Mutational analysis of a minibinder against a bacterial reactive intermediate/imine deaminase

The starting design is a 90-residue minibinder that the modelling cannot place on its target with any confidence. The target is a bacterial reactive intermediate/imine deaminase. All structures and effects described here come from computation, and none has been measured by experiment.

Target sequence: MPLIFSNKEHAYIEKEKTEISQLFSVSKAPAAAGPYNKAFWSGDLLFCSGQIALDVNTMQLIKGGIEEQTRQACRNVSYVLEEYGLGLKNVVKTTIYLSNIEDYDIVNNIYKNYFVLKPARTLVEVAKLPKGALIEIEVIAKR

Starting design: MSVALDAVVVGLEENPDDSLTLRIRIGDVEVPLTLSEAEPSVSSIVTVDGRPAVISARRNGARVTGRVELAETEEDAREAIREFEREVRQ

Modelled complex:
């Protein structure tokens, strides 16, 4: 339902130059797929939902193995942080969930290029991740 | 003079140089718009059903916002672009 500009016939003559046909807003950060927010403030801390390697345009996992999924999960974390005015250097804690602990060294070699300030970290293997993901990354950041 | 402009965001892709390409379809015309941190706003004029349509977009980090406007003349379209640019700079 349009607001002030919804009816040019009630409007003053000066509204004849252009008509706005559509407003749009789109983001590289994947949308939340359930009853939660992408992130949530508590004081100066931003608590971020975990990110898997979703392609924002399809909302499906990207094709590829642990290397590709790690890069995309890190990028998705960065995209969410950017929506809240932060970056990866604001991250103070990460939690990494792996489907296979033997991917540890591969993940580390990629992770280090994203989380360069070496925030506190937990890394664990889990029974399953959403959509069959190989990795999920959860962060806490500080403004 | 009712004009039905059916605009659809087709996608948003990150390029290797960290710029973003927004693809938006208006009627049968698909328009790519590329935005970077250095050039965070862009406008384009396309013709839809014989009339100028203006697509204006601005980038804030990972998010792109904007509007599609239908103009009566090309001069009105160019003025719409200048108006958008003034809004972005405020």
């Amino acid at each position: 339902m349009p607001l002030i500009f919804s009816n040019k016939e009630h409007a003053y003559i000066e509204k004849e130059k252009t008509e706005i046909s559509q407003l749009f807003s789109v983001s590289k950060a994947p949308a939340a797929a359930g009853p939660y927010n992408k992130a949530f403030w508590s004081g100066d801390l931003l608590f971020c939902s975990g990110q898997i390697a979703l392609d924002v345009n399809t909302m499906q996992l990207i094709k590829g193995g642990i290397e590709e999924q790690t890069r995309q999960a890190c990028r998705n974390v960065s995209y969410v942080l950017e929506e809240y005015g932060l970056g990866l250097k604001n991250v103070v804690k990460t939690t990494i969930y792996l489907s296979n602990i033997e991917d540890y060294d591969i993940v580390n070699n990629i992770y280090k290029n994203y989380f360069v300030l070496k925030p506190a970290r937990t890394l664990v293997e889990v029974a399953k991740l959403p959509k069959g993901a190989l990795i999920e990354i959860e962060v806490i950041a500080k403004r | 003079m009712s004009v039905a402009l059916d605009a659809v965001v087709v996608g948003l892709e990150e390029n290797p140089d960290d710029s973003l390409t927004l693809r938006i379809r208006i009627g049968d015309v698909e328009v790519p718009l590329t935005l970077s941190e250095a050039e965070p706003s862009v406008s384009s004029i396309v013709t839809v059903d014989g009339r100028p349509a203006v697509i204006s977009a601005r980038r804030n980090g990972a998010r792109v916002t904007g509007r599609v406007e239908l103009a009566e003349t090309e001069e009105d379209a160019r003025e719409a672009i200048r108006e958008f640019e003034r809004e972005v700079r405020q």

Each variant is built on, and compared with, the best design so far, called the reference. Mutations are always in the binder, and residues belong to the binder unless assigned to the target.

1. According to the prediction, L20W and E72R together make the binder better at holding the target. The complex now has a defined arrangement, in which Trp20, on the second strand, lies against target Lys28 and Tyr79, while Arg72, in a loop, only grazes target Lys17. A broad indole ring suits both an aromatic neighbour and the aliphatic stem of a lysine, so Trp20 is a plausible anchor, although neither mutation is tested alone. The variant becomes the reference.

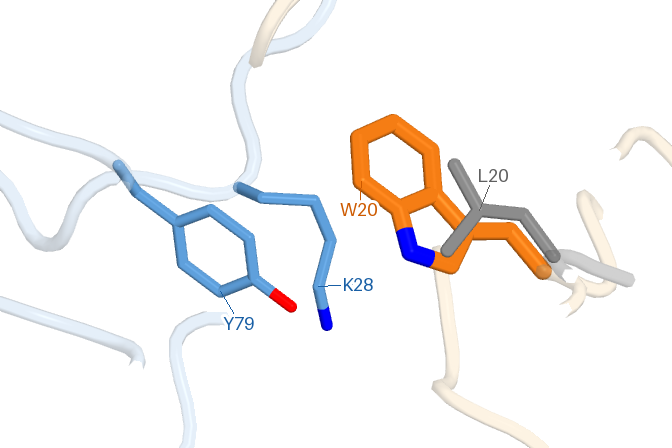
L20W beside target Lys28 and Tyr79, with the old side chain gray, the new one orange and target residues blue, as in all close-ups. Only one of the repeated predictions is pictured each time, with dashes for its possible hydrogen bonds; the discussion ignores those that don't recur across predictions.

2. The complex between the target and the E14D variant is predicted to be tighter than that of the reference. Glu14, on the first strand, forms a salt bridge with target Arg75 and rests against target Lys28 and Tyr79. Asp14 bridges to Lys28 instead, lies against Arg75 and Tyr79, and keeps the hydrogen bond to Tyr79. The shorter acid may fit this basic patch more closely, enough to offset a lost salt bridge between Arg63 and target Glu83. E14D is carried forward.

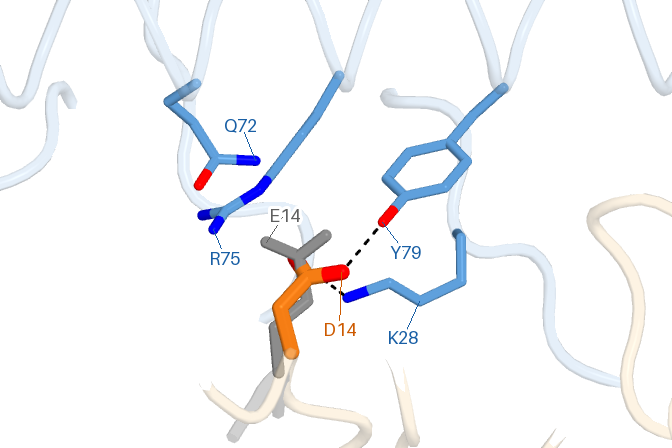
E14D with target Lys28, Gln72, Arg75 and Tyr79.

3. With G66H, the modelled binder holds the target less firmly. Gly66, on the sixth strand, makes a backbone-to-backbone hydrogen bond with target Phe24. His66 keeps this bond and adds side-chain contact with the ring, but the pose shifts, and Val9, Leu22 and Ile24 all lose their contact with Phe24. Glycine probably leaves the room that this ring needs to nest among the binder's hydrophobic side chains. The reference stands.

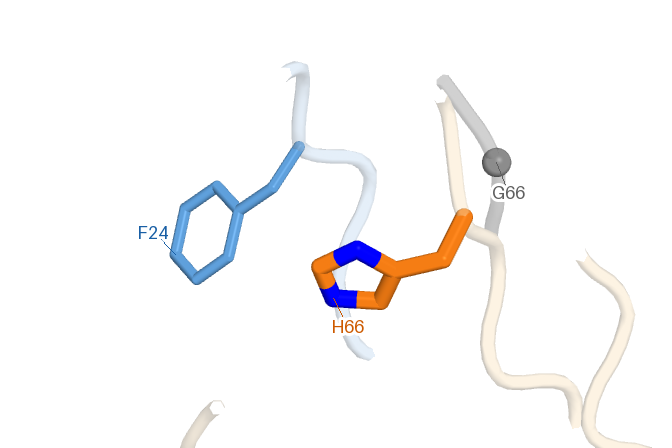
G66H next to target Phe24.

4. S56L is predicted to leave the binder no better or worse at holding the target. On the fifth strand, serine and leucine alike make only marginal contact with target Phe24, so the added hydrophobic surface seems to find nothing to bury against. The mutation is not kept.

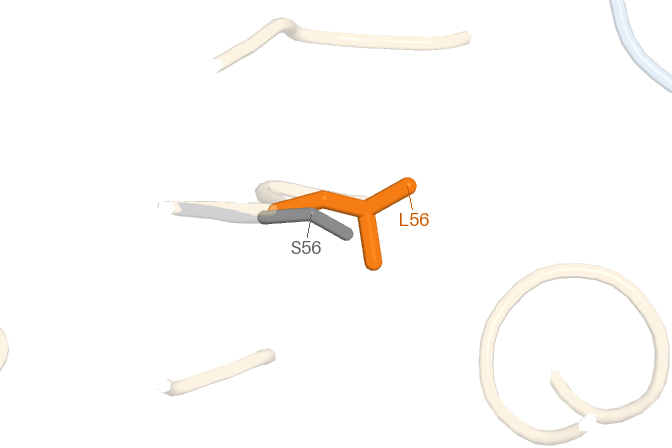
S56L, with no target residue near enough to be drawn.

5. The R67Q variant is computed to bind about as tightly as the reference. Arg67, on the sixth strand, rests against target Leu23, whereas Gln67 only brushes target Gln22, Leu23 and Phe24. Elsewhere, Arg72 gains contact with target Glu19 and Glu79 with target Lys17, while Glu69 loses a hydrogen bond to target Thr18. These changes may cancel, and the positive charge at position 67 appears dispensable. Arg67 stays for this round.

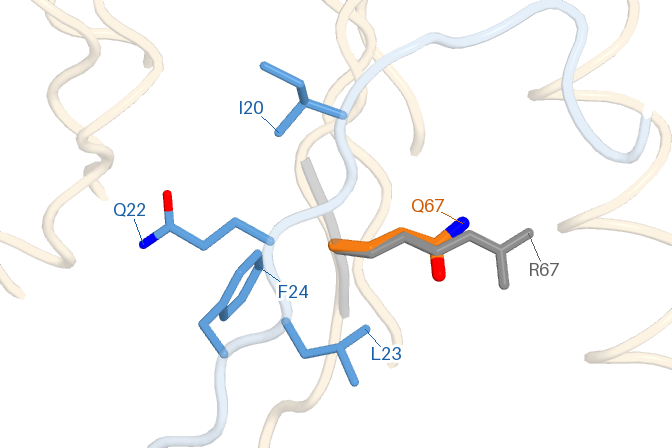
R67Q with target Ile20, Gln22, Leu23 and Phe24.

6. With D6N, L12I and R67T, the binder is expected to hold the target more firmly. In a loop, Asn6 lightly touches target Tyr12 and Gln22, where Asp6 has no steady partner. Ile12, like the leucine it replaces, sits against target Val26 and Lys28, and it keeps the backbone hydrogen bond to target Asn57 while losing the one to Lys28. Thr67 takes over the contact with target Leu23. Isoleucine and threonine are β-branched and favor strands, which might steady the binding surface, but the contacts do not clearly explain the gain and no single mutation can be credited. All three enter the reference.

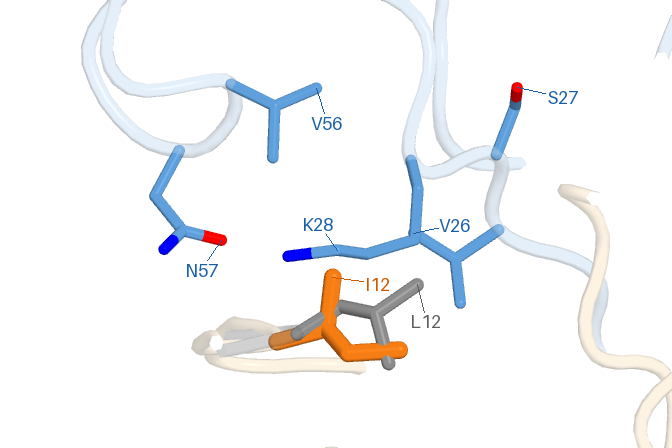
L12I with target Val26, Ser27, Lys28, Val56 and Asn57.

7. In the prediction, I24M and L70Y together make little difference to the hold on the target. Met24, on the second strand, meets target Phe24 as Ile24 does. Leu70, on the sixth strand, makes backbone hydrogen bonds with target Glu19 and Ile20, but Tyr70 merely skims Glu19. Leu5 gives up contact with target Ile20 and gains a backbone hydrogen bond to target Tyr12. This end of the strand pairing seems able to loosen at little cost. Neither mutation is retained.

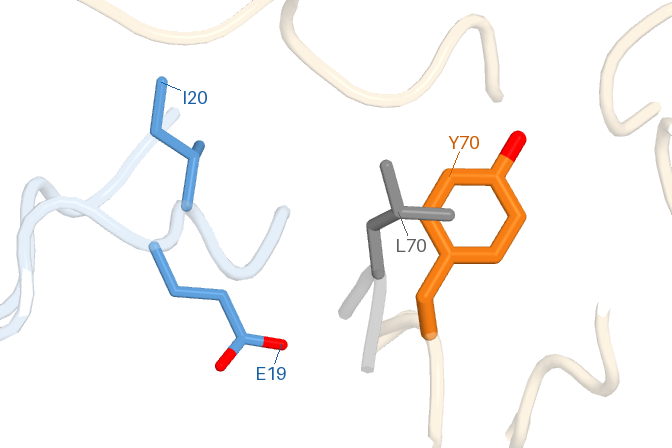
L70Y beside target Glu19 and Ile20.

8. The modelled complex with the L70I variant is about as tight as that of the reference. Ile70 keeps the backbone bond to target Ile20 and adds side-chain contact with it, but loses the bond to target Glu19. Leu5 gains contact with target Ser21 and Gln22, while Glu13 comes near the like-charged target Asp55. The exchange appears to be an even one, and Leu70 remains.

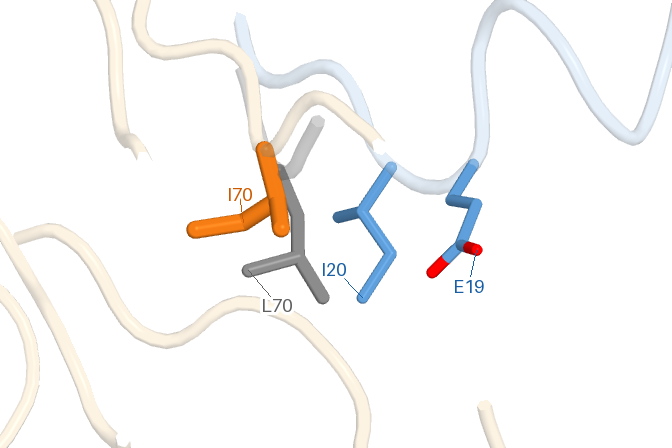
L70I beside target Glu19 and Ile20.

9. With I12V, E69S and R72G, the binder is predicted to hold the target about as firmly as before. Val12 preserves the contacts with target Val26 and Lys28 and restores the backbone bond to Lys28. Ser69, on the sixth strand, gives up the glutamate's salt bridge with target Lys15, but still touches target Thr18 and hydrogen bonds to target Ser21. Gly72 loses the arginine's bond to the backbone of target Lys17 and its contact with target Glu19. A new salt bridge between Asp18 and target Arg75 may compensate, or the lost interactions may be worth little. The reference is unchanged.

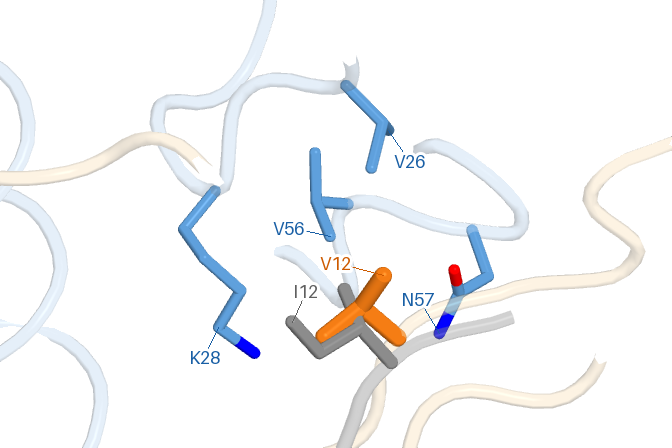
I12V with target Val26, Lys28, Val56 and Asn57.

10. According to the prediction, I24R, G66E and L70G make the binder far worse at holding the target. No reliable arrangement of the complex remains. In the reference, Ile24 and Gly66 both meet target Phe24, and Leu70 pairs with the target backbone. Charges beside a phenyl ring are likely to be costly to bury, and a flexible glycine may weaken the strand, though these effects cannot be separated. The variant is discarded.

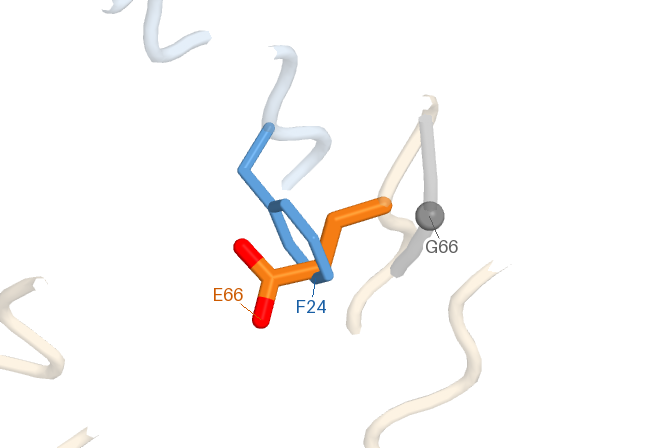
G66E near target Phe24, with the variant laid onto the earlier design's pose.

11. The L22R variant is predicted to bind far less tightly than the reference. Leu22, on the second strand, lies against target Phe24, and with arginine there the binder can no longer be placed with confidence. Since this is the only change, it suggests that the hydrophobic surroundings of Phe24 cannot accommodate a long, charged side chain at this position. Leu22 is retained.

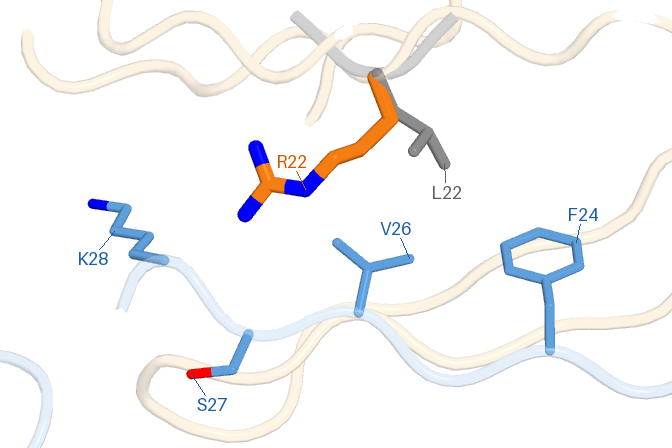
L22R with target Phe24, Val26, Ser27 and Lys28.

12. With D14A, L22M and E69D, the computed hold on the target is much weaker. Ala14 loses the salt bridge to target Lys28, the contact with target Arg75 and the hydrogen bond to target Tyr79. The other changes look milder: Met22 touches target Phe24 and Val26, and Asp69 keeps the salt bridge with target Lys15. Removal of the acid at position 14 is the likeliest cause, although it is not isolated, and Arg63 also approaches the like-charged target Lys38. None of the mutations is kept.

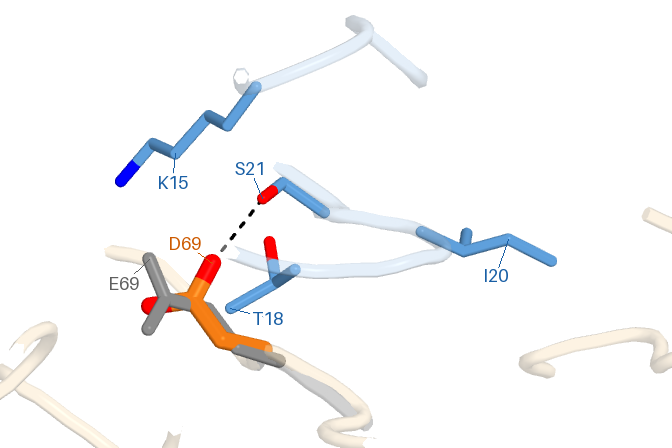
E69D with target Lys15, Thr18, Ile20 and Ser21.

13. E13M and E79A leave the binder's predicted hold on the target about the same. Glu13, on the first strand, makes only glancing contact with target Lys28 and Asn57, and Met13 settles against Asn57. In the first helix, position 79 hardly reaches target Lys17 as either glutamate or alanine. Both positions appear peripheral, and the reference stands.

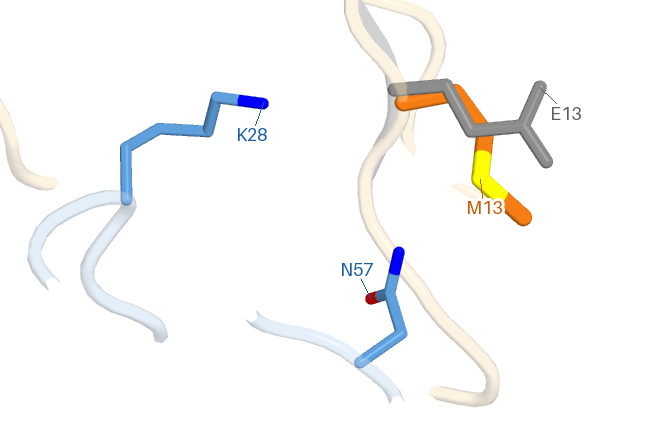
E13M with target Lys28 and Asn57.

14. The variant carrying I24M alone is modelled to bind about as tightly as the reference. Methionine reproduces the isoleucine's contact with target Phe24, and nothing else changes appreciably. In agreement with variant 7, the position seems to accept either hydrophobic shape. Ile24 is kept.

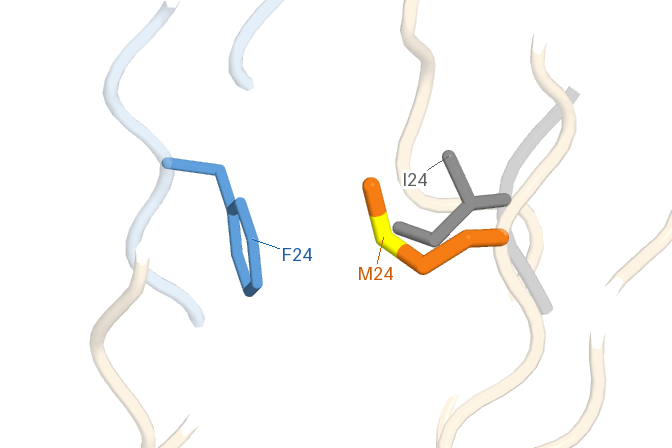
I24M against target Phe24.

15. With V9S, I12G and D76F, the binder is expected to hold the target far less firmly. Val9, on the first strand, contacts target Lys8, Phe24 and Val26 and makes a backbone hydrogen bond to target His10, whereas Ser9 has no steady partner. Gly12 keeps the backbone bond to target Asn57 but loses the contacts with Val26 and Lys28. Phe76, in the first helix, scarcely reaches the target, like the aspartate it replaces. Leu22 and Ala57 also part from Phe24, and Trp20 from target Tyr79. Stripping hydrophobic side chains from the first strand probably disturbs the whole patch, though the shares are unknown. The variant is dropped.

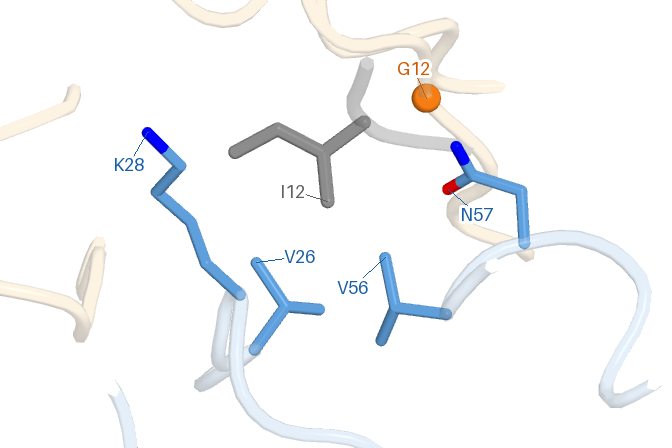
I12G with target Val26, Lys28, Val56 and Asn57.

16. According to the prediction, E69L makes the binder better at holding the target. Glu69 forms a salt bridge with target Lys15 and touches target Thr18 and Ser21, while Leu69 lies against target Glu19 instead. Arg51 trades its salt bridge with Glu19 for a hydrogen bond to the backbone of Thr18, and Leu5 and Arg72 gain contact with target Ser21 and Lys17, respectively. Exposed salt bridges often contribute little, and leucine may let this target loop settle more favorably. Loss of charge alone may not suffice, since variant 9, which includes Ser69, shows no gain. E69L joins the reference.

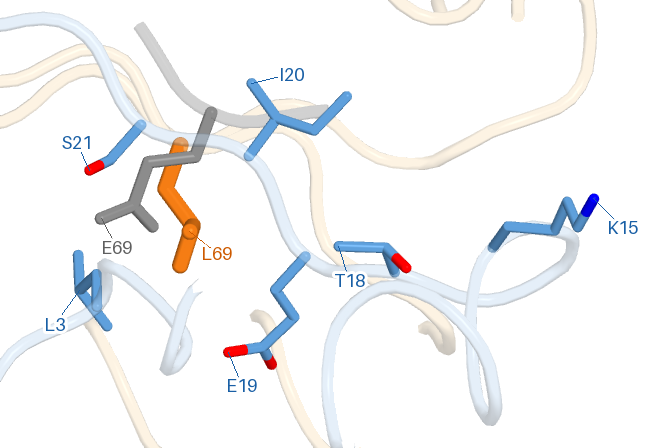
E69L with target Lys15, Thr18, Glu19, Ile20 and Ser21.

17. The complex with the variant carrying E13V, I55L and G66I is predicted to be far less tight than that of the reference. Val13 remains marginal, as Glu13 is. On the fifth strand, Leu55 loses the contact that Ile55 makes with target Phe24. Ile66 keeps the backbone bond and presses on that ring, and the pose shifts, separating Asp14 from target Tyr79 and Leu5 from target Ile20 and Ser21. The shift recalls G66H and suggests crowding at position 66, although I55L may contribute. The reference stands.

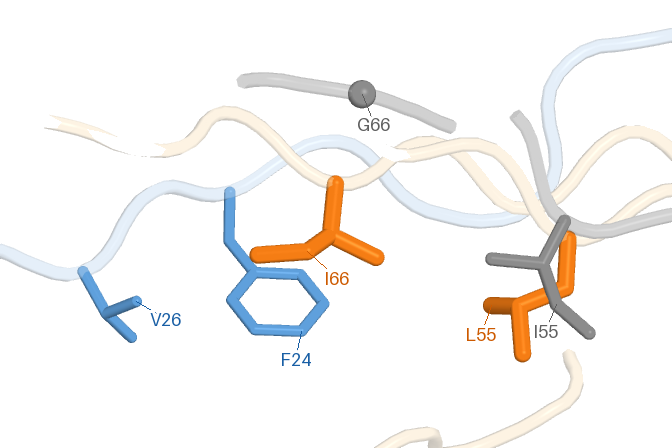
G66I and I55L near target Phe24 and Val26, with the old binder laid onto the new pose.

18. With G66Y, the modelled binder holds the target much less firmly. Tyr66 retains the backbone bond to target Phe24 and contacts its ring, but Val9 and Leu22 lose that ring, and Ala7 loses a backbone hydrogen bond to target Gln22. New contacts of Arg72 and Asp76 with target Glu16 and Lys17, respectively, do not compensate. Every variant with a side chain at position 66 fares worse, consistent with this space being needed for Phe24. Gly66 is retained.

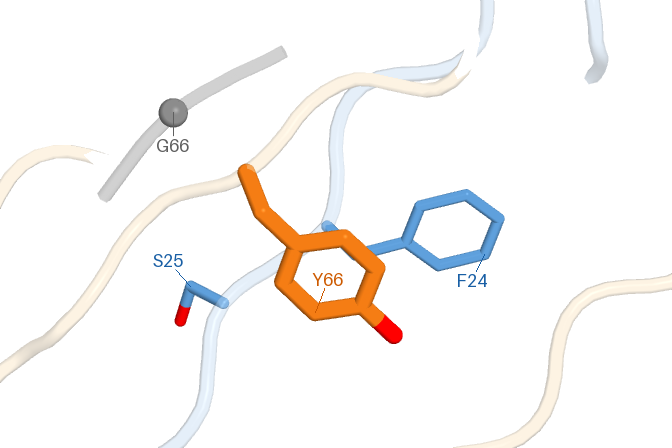
G66Y with target Phe24 and Ser25.

The best design overall is variant 16, which carries D6N, L12I, E14D, L20W, R67T, E69L and E72R. Its interface is modelled with confidence, and it is predicted to bind far better than the starting design.

Final design: MSVALNAVVVGIEDNPDDSWTLRIRIGDVEVPLTLSEAEPSVSSIVTVDGRPAVISARRNGARVTGTVLLARTEEDAREAIREFEREVRQ

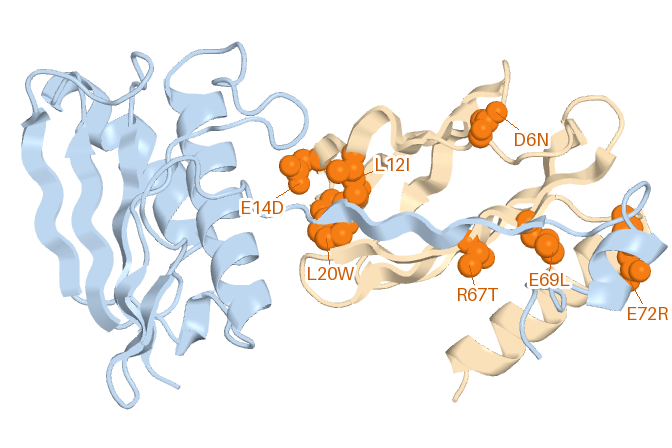
The whole final complex, with the target pale blue, the binder pale orange and the side chains that differ from the start as orange spheres.

For this target, the predictions favor a binder that pairs a strand with the target segment from Ile20 to Lys28, here through the backbones of Ala62, Val64, Gly66, Val68 and Leu70. They favor enclosing target Phe24 with hydrophobic side chains, supplied by Val9, Leu22, Ile24, Ile55, Ala57 and Val68, with glycine at position 66 to leave room. Isoleucine or methionine serves at position 24, and a branched aliphatic residue at position 12 covers target Val26 and Lys28.

At the patch formed by target Lys28, Arg75 and Tyr79, the predictions favor aspartate over glutamate at position 14, accompanied in the best design by Trp20. Near target Glu19, they prefer leucine to glutamate at position 69. Positions 13, 56 and 79 offer little with the substitutions tried, and positions 67 and 70 tolerate some change. The changes to avoid are a side chain at position 66 and charge in the cluster around target Phe24, and probably also removal of the acid at position 14 or of the hydrophobic side chains at positions 9 and 12.